Client: The target is a bacterial acyl carrier protein: MPVTQQYIDEIREIVAEALEIEPEEMTETSSFVDDHDGDSLRAIEILARLEKRYGVEIPQSELPKMGNLRAVYDVVAERANWDS

The starting nanobody, numbered sequentially along its chain, is: QVQLQESGGGLVQAGGSLRLSCAASGRTSSVDVVGWFRQAPGKEREFVATVFLSSGGTVYADFVKGRFTLSRDNAKNMVYLQMNSLKPEDTAVYYCGAGKNYWTFNDPGKIDYWGQGTQVTVSS

Backbone model:
Amino acid sequence: MPVTQQYIDEIREIVAEALEIEPEEMTETSSFVDDHDGDSLRAIEILARLEKRYGVEIPQSELPKMGNLRAVYDVVAERANWDS
Amino acid sequence: QVQLQESGGGLVQAGGSLRLSCAASGRTSSVDVVGWFRQAPGKEREFVATVFLSSGGTVYADFVKGRFTLSRDNAKNMVYLQMNSLKPEDTAVYYCGAGKNYWTFNDPGKIDYWGQGTQVTVSS
């Protein structure tokens, strides 16, 4: 399994737990707000778990860029320098 | 049922300052963000700045570049936008907006409550 897919799968589990859904309910492009009832509390929980898991800082200002699984991966990967 | 009332708009020379106020009333505990948007003639409404009510964190649009400062008085349900170093391109109607979701704080289409707006005009 490619390293990128491993990170996406890890993030899927984190986000699904916070949204209180099963991981398979989420696609890479499904919308947390529109498709999975994501609210402000879930958003903050997701940020906290990602920061702790990956040792990064993710400001709340990034939340509009983090509306689906693929977008979350992109933000985390940039801040953790995974693409280098 | 949140009501928002803006004040503080007016005419100012380029380089000048204005302070906008937004008074919130009603079920104000039902919103998560309160912020400012603006709309120039012939343009779409655009995000300026917001405050996250639970944390007090603030976010600014890139074009602000340190010229505007958002603050709040929670006891009075007031949000303020201090606008310094104003330019003619800042001319717009400024709207206070309140939303129920941190993910969508900068999307005018997802904002739940609006004030009626206050005109800011910056002359050269």
């Amino acid at each position: 399994m490619p390293v990128t897919q491993q990170y996406i799968d890890e993030i899927r589990e984190i986000v699904a737990e916070a949204l209180e859904i099963e991981p398979e309910e989420m696609t890479e492009t499904s919308s947390f707000v529109d498709d999975h009832d994501g609210d402000s509390l879930r958003a903050i929980e997701i940020l906290a778990r990602l920061e702790k898991r990956y040792g990064v800082e993710i400001p709340q200002s990034e939340l509009p860029k983090m509306g689906n699984l693929r977008a979350v991966y992109d933000v985390v990967a940039e801040r953790a320098n995974w693409d280098s | 049922q949140v009501q928002l009332q803006e004040s503080g708009g007016g005419l100012v020379q380029a380089g000048g300052s204005l302070r906008l106020s937004c008074a919130a009333s009603g079920r104000t505990s039902s919103v998560d963000v309160v912020g400012w948007f603006r709309q120039a003639p012939g343009k779409e409404r655009e995000f300026v700045a917001t405050v996250f009510l639970s944390s007090g964190g603030t976010v600014y649009a890139d074009f602000v570049k340190g010229r505007f400062t958002l603050s709040r008085d929670n006891a009075k349900n007031m949000v303020y936008l201090q606008m310094n170093s104003l330019k003619p391109e800042d001319t717009a109607v400024y709207y206070c907006g309140a939303g129920k979701n941190y993910w969508t704080f900068n999307d005018p289409g997802k904002i739940d409550y609006w004030g009626q707006g206050t005109q800011v005009t910056v002359s050269s």

Consultant: Every structure and effect here is computed, from comparisons of predicted interfaces, and none is measured.

Client: Quick sanity check on V59Y with Y102T in the binder: gain, loss, or wash?

Consultant: A predicted wash, so the start remains the running best. In CDR2, Y59 rests on target S61 as valine does. In CDR3, T102 keeps the backbone hydrogen bond to target S40 and adds another, but trades tyrosine's packing on S40 and I44 for Q60 and L63. These changes may cancel.

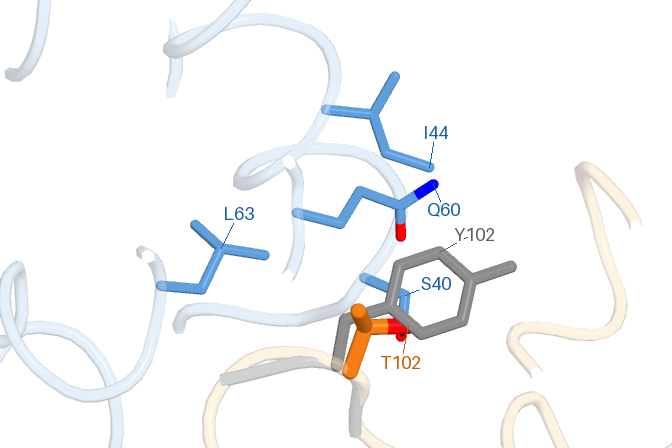
Y102T beside target S40, I44, Q60 and L63, with the old side chain gray, the new one orange and the target's residues blue. Only one of the repeated predictions is pictured each time, with dashes for its possible hydrogen bonds; the text goes by what most predictions agree on, which may be fewer bonds.

Client: How would you describe the impact of Y102F with K110L on binding?

Consultant: Strongly negative in the prediction, with no reliable pose. Phenylalanine removes only a hydroxyl at 102, whereas leucine cannot make the salt bridge from CDR3's K110 to target D34. That makes K110L the likelier cause, though the pairing leaves it unproven.

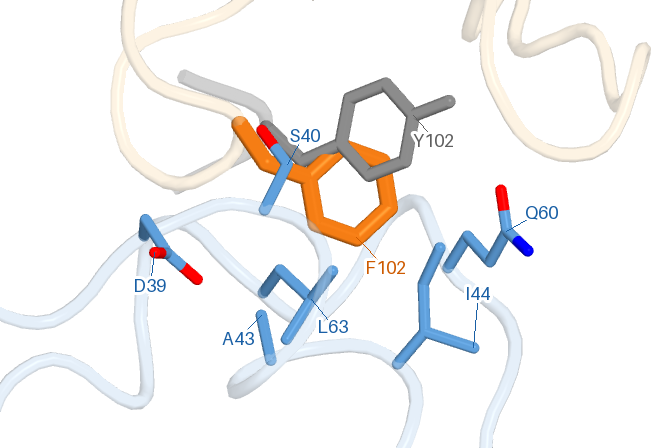
Y102F near target D39, S40, A43, I44, Q60 and L63.

Client: Would the D32S and F52Q variant bind more weakly than the running best, or more strongly?

Consultant: Much more weakly, by prediction, and it finds no convincing placement. In the running best, CDR1's D32 hydrogen-bonds to target S40 and CDR2's F52 lies against target Q60. Serine is shorter and uncharged, and glutamine lacks a ring, so either could loosen the fit.

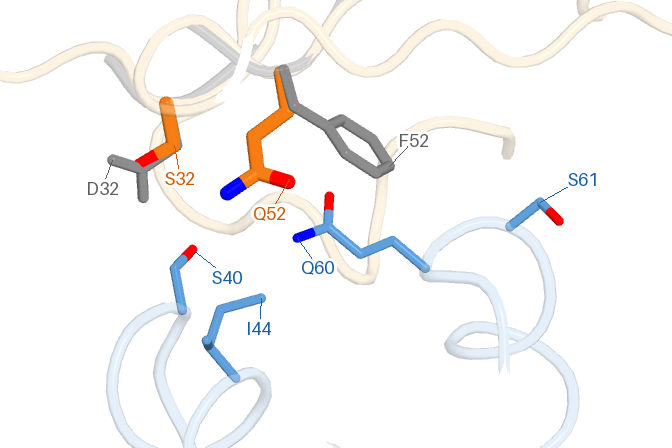
F52Q and D32S laid onto the earlier design's pose, with target S40, I44, Q60 and S61.

Client: Compared with the running best, does W103L with K110R improve binding?

Consultant: No, predicted binding declines sharply. CDR3's W103 nestles among target F32, V33, G38, D39, A43, I46 and L63 and hydrogen-bonds to the M66 backbone. Leucine reaches only target V33 and G67, probably too little to fill that pocket. R110 keeps the charge but loses target D34. The pose also shifts, breaking the hydrogen bonds from binder N101 and Y102 to the target.

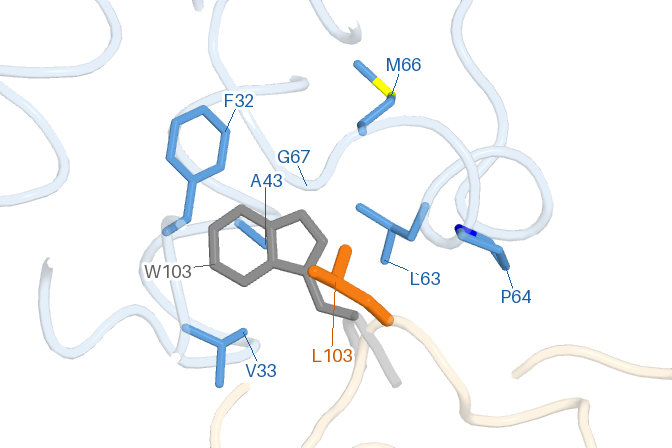
W103L with target F32, V33, A43, L63, P64, M66 and G67.

Client: Could V33T in the binder boost its affinity?

Consultant: No, predicted binding stays level, and the start is still the running best. Neither valine nor the similarly shaped threonine makes a lasting target contact from this CDR1 position.

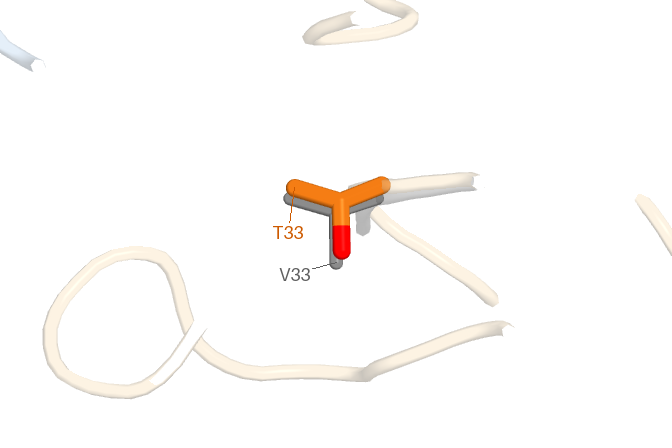
Binder V33T, with no target residue close enough to be drawn.

Client: Quick check on F52R with S55V: gain, loss, or wash?

Consultant: A large predicted loss, leaving the pose uncertain. Arginine puts a flexible, charged chain where the F52 ring meets target Q60. Valine removes the hydroxyl of CDR2's S55, which only grazes Q60. Losing the ring seems the greater disturbance, but the effects cannot be separated.

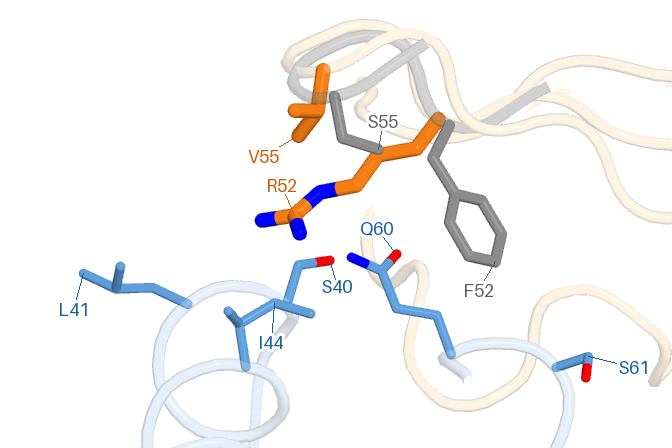
F52R and S55V with target S40, L41, I44, Q60 and S61.

Client: How would you describe the impact of D32E with N101Q?

Consultant: Very negative in the prediction, with no dependable pose. Binder D32 hydrogen-bonds to target S40, while CDR3's N101 bonds to the target G38 backbone and lies against D39. Each edit keeps the chemical group but adds a carbon, so exact reach may matter at one or both positions.

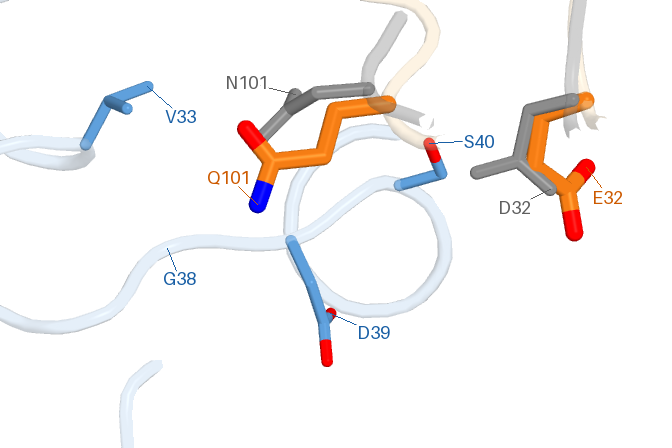
N101Q and D32E laid onto the earlier design's pose, with target V33, G38, D39 and S40.

Client: Would the G57S and Y102L variant bind more weakly or more strongly?

Consultant: More strongly, by prediction, so it becomes the running best. L102 keeps the backbone bond to target S40 and the packing on S40 and I44, and also reaches L63, a hydrophobic neighbor that suits leucine. CDR2's position 57 has no persistent target contact as glycine or serine, though serine might stiffen the loop. Neither edit can take the credit alone.

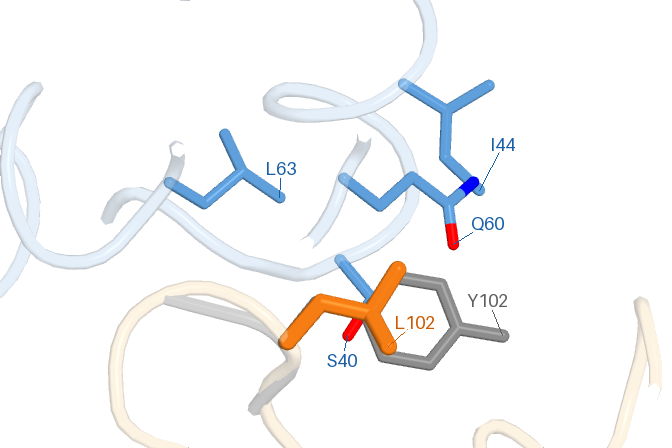
Y102L with target S40, I44, Q60 and L63.

Client: Does F52I with F105I improve on that running best?

Consultant: No, predicted binding declines. F52 touches target Q60 and S61, and CDR3's F105 touches S61 and P64. The isoleucines keep Q60 and P64 respectively, but both lose S61. Binder N101 and N106 also slip off target D39 and P64, and a new hydrogen bond from binder S54 to Q60 apparently fails to compensate.

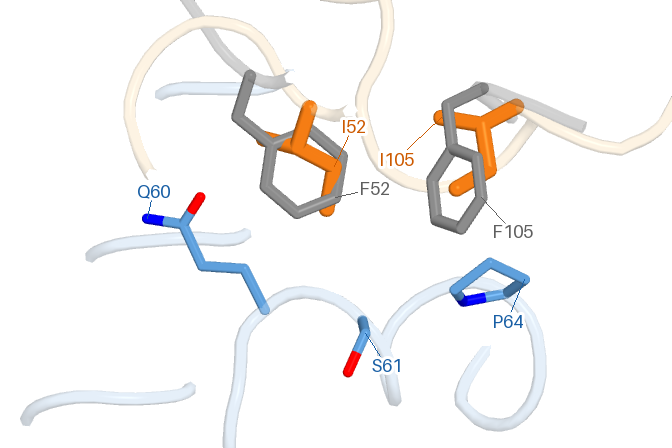
F105I and F52I with target Q60, S61 and P64.

Client: Could T104L with K110I boost affinity?

Consultant: No, it is expected to reduce binding greatly, and no trustworthy pose emerges. CDR3's T104 sits against target V33, where a larger leucine might crowd the fit. Isoleucine at 110 gives up the salt bridge and offers target D34 no polar partner.

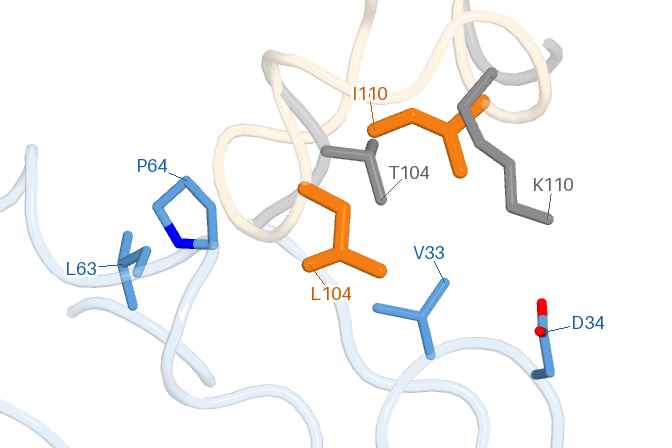
T104L and K110I with target V33, D34, L63 and P64.

Client: Quick check on binder V33T with K110Y: gain, loss, or wash?

Consultant: A predicted gain, and both edits are carried forward. Y110 replaces the salt bridge with a hydrogen bond to target D34 and lays its ring against target V33 and D34. Binder T33 still makes no lasting contact and was neutral alone, so tyrosine probably supplies the benefit. A positive charge appears unnecessary here.

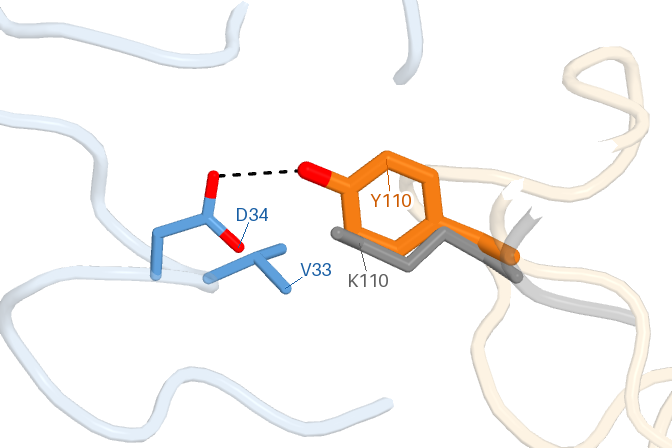
K110Y with target V33 and D34.

Client: How would you describe the impact of N101Y with L102I?

Consultant: Strongly negative, as modelled. Y101 touches target V33 and D39 but loses asparagine's bond to the G38 backbone. I102 packs on target S40, A43, I44 and L63 but loses the backbone bond to S40. Binder W103 also swaps its hydrogen bond from target M66 to G38. Extra packing seems a poor substitute for the loop's original hydrogen bonds.

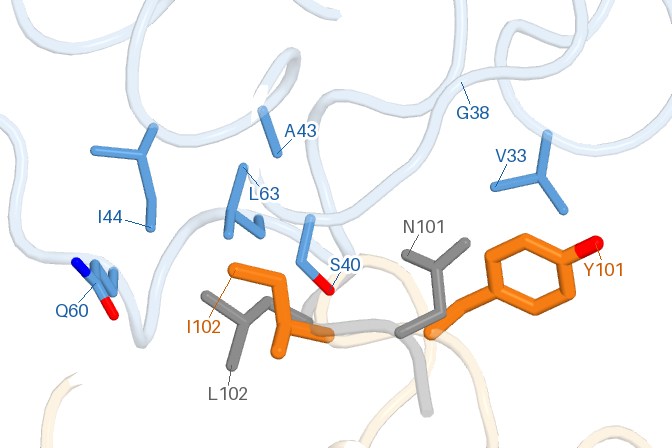
L102I and N101Y with target V33, G38, S40, A43, I44, Q60 and L63.

Client: Would the K100Y and Y110H variant bind more weakly or more strongly?

Consultant: More weakly, the prediction says. In CDR3, K100 only brushes target S40, and Y100 gains a backbone hydrogen bond to it. H110 still bonds to target D34, but its smaller ring loses the packing on target V33 and D34. That loss may be the cause, though K100Y could contribute.

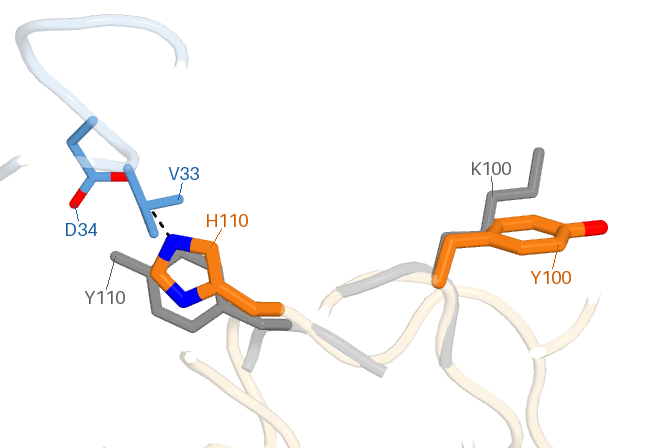
Y110H and K100Y with target V33 and D34.

Client: Compared with the running best, does F105A improve binding?

Consultant: Yes, predicted binding improves, making this the running best. Alanine gives up phenylalanine's contacts with target S61 and P64. However, binder F52 now reaches P64, and binder S55 hydrogen-bonds to target Q60. Removing the bulky ring plausibly lets CDR2 settle against the target.

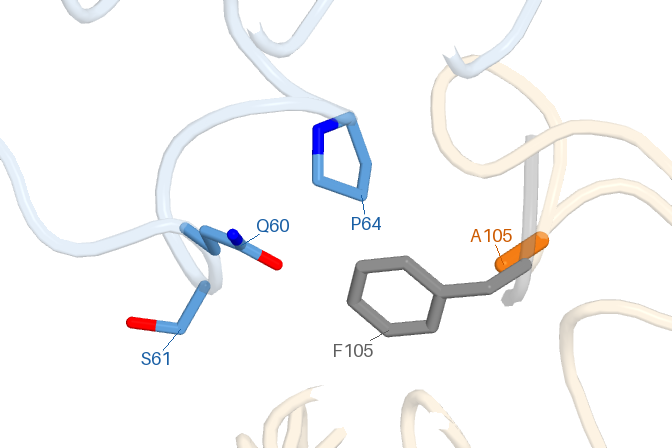
F105A with target Q60, S61 and P64.

Client: Could T58L with W103F boost affinity?

Consultant: No, predicted binding stays level, so neither edit is kept. CDR2's position 58 skims target S61 either way. F103 holds target F32, V33, G38 and A43 and packs on M66, while losing D39, R42, I46, L63 and the M66 hydrogen bond. An aromatic ring in the pocket may be enough, although the contacts alone don't explain why those losses cost so little.

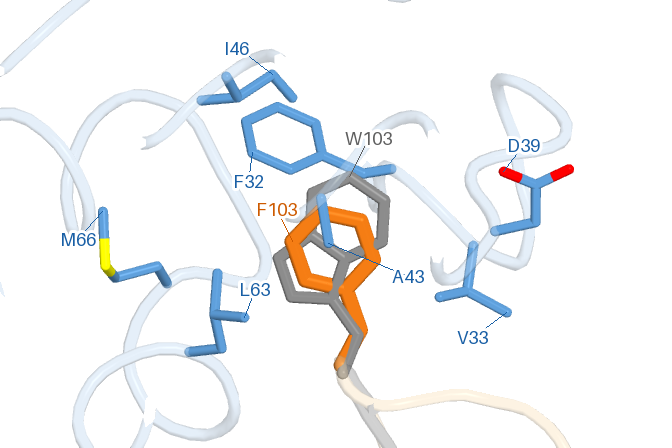
W103F with target F32, V33, D39, A43, I46, L63 and M66.

Client: Quick check on F52V with T58I: gain, loss, or wash?

Consultant: A predicted loss. V52 keeps target Q60 but loses P64, probably for lack of reach, while I58 still only skims S61. Binder S54 and S57 pick up target Q60 and S61, but binder N101 and Y110 lose their packing on target D39 and D34.

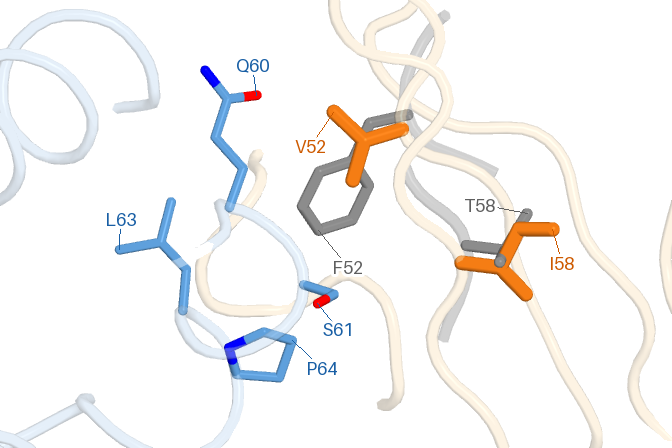
F52V and T58I with target Q60, S61, L63 and P64.

Client: How would you describe the impact of V59F with W103Q?

Consultant: Heavily negative in the prediction. F59 adds target P64 to valine's contact with S61. Q103 retains the M66 backbone bond but packs only on target A43 and L63, and binder N101 loses target D39. Set beside phenylalanine at 103, this suggests that filling the pocket matters more than the hydrogen bond.

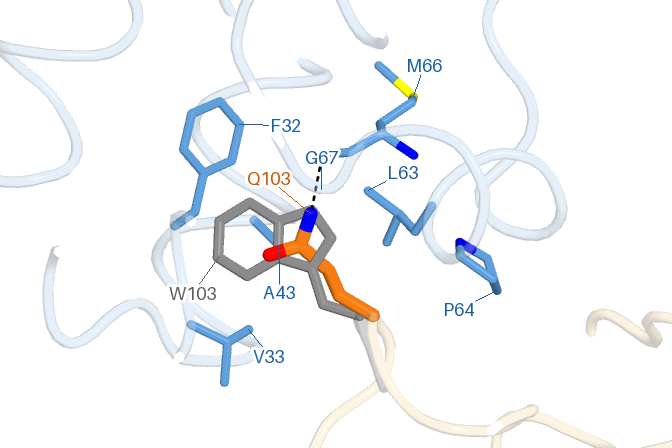
W103Q with target F32, V33, A43, L63, P64, M66 and G67.

Client: Would the L102Y variant bind more weakly or more strongly?

Consultant: Probably neither; the predictions are roughly equal, and leucine stays. Both residues make the backbone bond to target S40 and pack on S40, I44 and L63. The earlier gain from G57S with Y102L therefore need not have come from leucine.

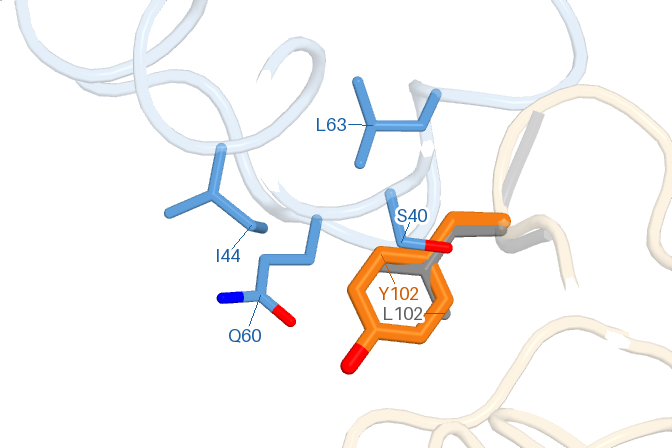
L102Y with target S40, I44, Q60 and L63.

Client: Which design is best overall?

Consultant: The one carrying V33T, G57S, Y102L, F105A and K110Y. It has a confidently modelled interface and is predicted to bind far better than the start: QVQLQESGGGLVQAGGSLRLSCAASGRTSSVDTVGWFRQAPGKEREFVATVFLSSGSTVYADFVKGRFTLSRDNAKNMVYLQMNSLKPEDTAVYYCGAGKNLWTANDPGYIDYWGQGTQVTVSS

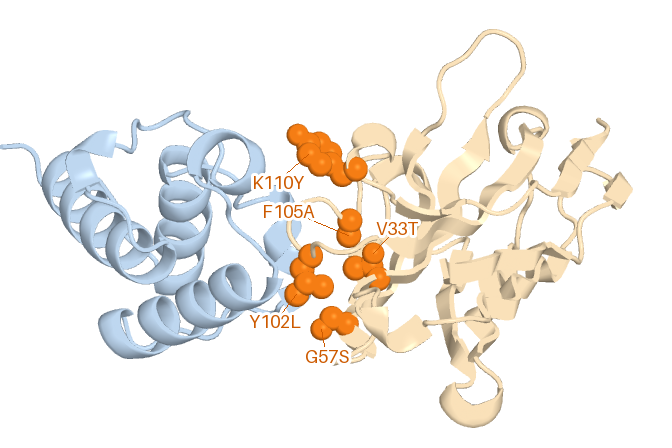
The whole final complex, with the target pale blue, the binder pale orange and the side chains that differ from the start as orange spheres.

Client: What does this target want from a binder?

Consultant: The predictions favor an interface centered on CDR3, with an aromatic residue at binder 103 in the pocket around target F32, V33, A43, I46 and L63. They favor N101 bonding to the target G38 backbone, and leucine or tyrosine at 102, covering target I44 and L63 with its backbone bonded to S40. At 110, tyrosine offers target D34 both a hydrogen bond and packing. Binder D32 supports the interface at target S40. Around target Q60 and P64, the preference is for binder F52 and S55, with a small alanine at 105.

The predictions argue against leucine or glutamine at 103, longer side chains at 32 or 101, purely aliphatic ones at 110, and giving up the ring at 52. Those warnings all come from paired edits, so the blame on any single position remains an inference.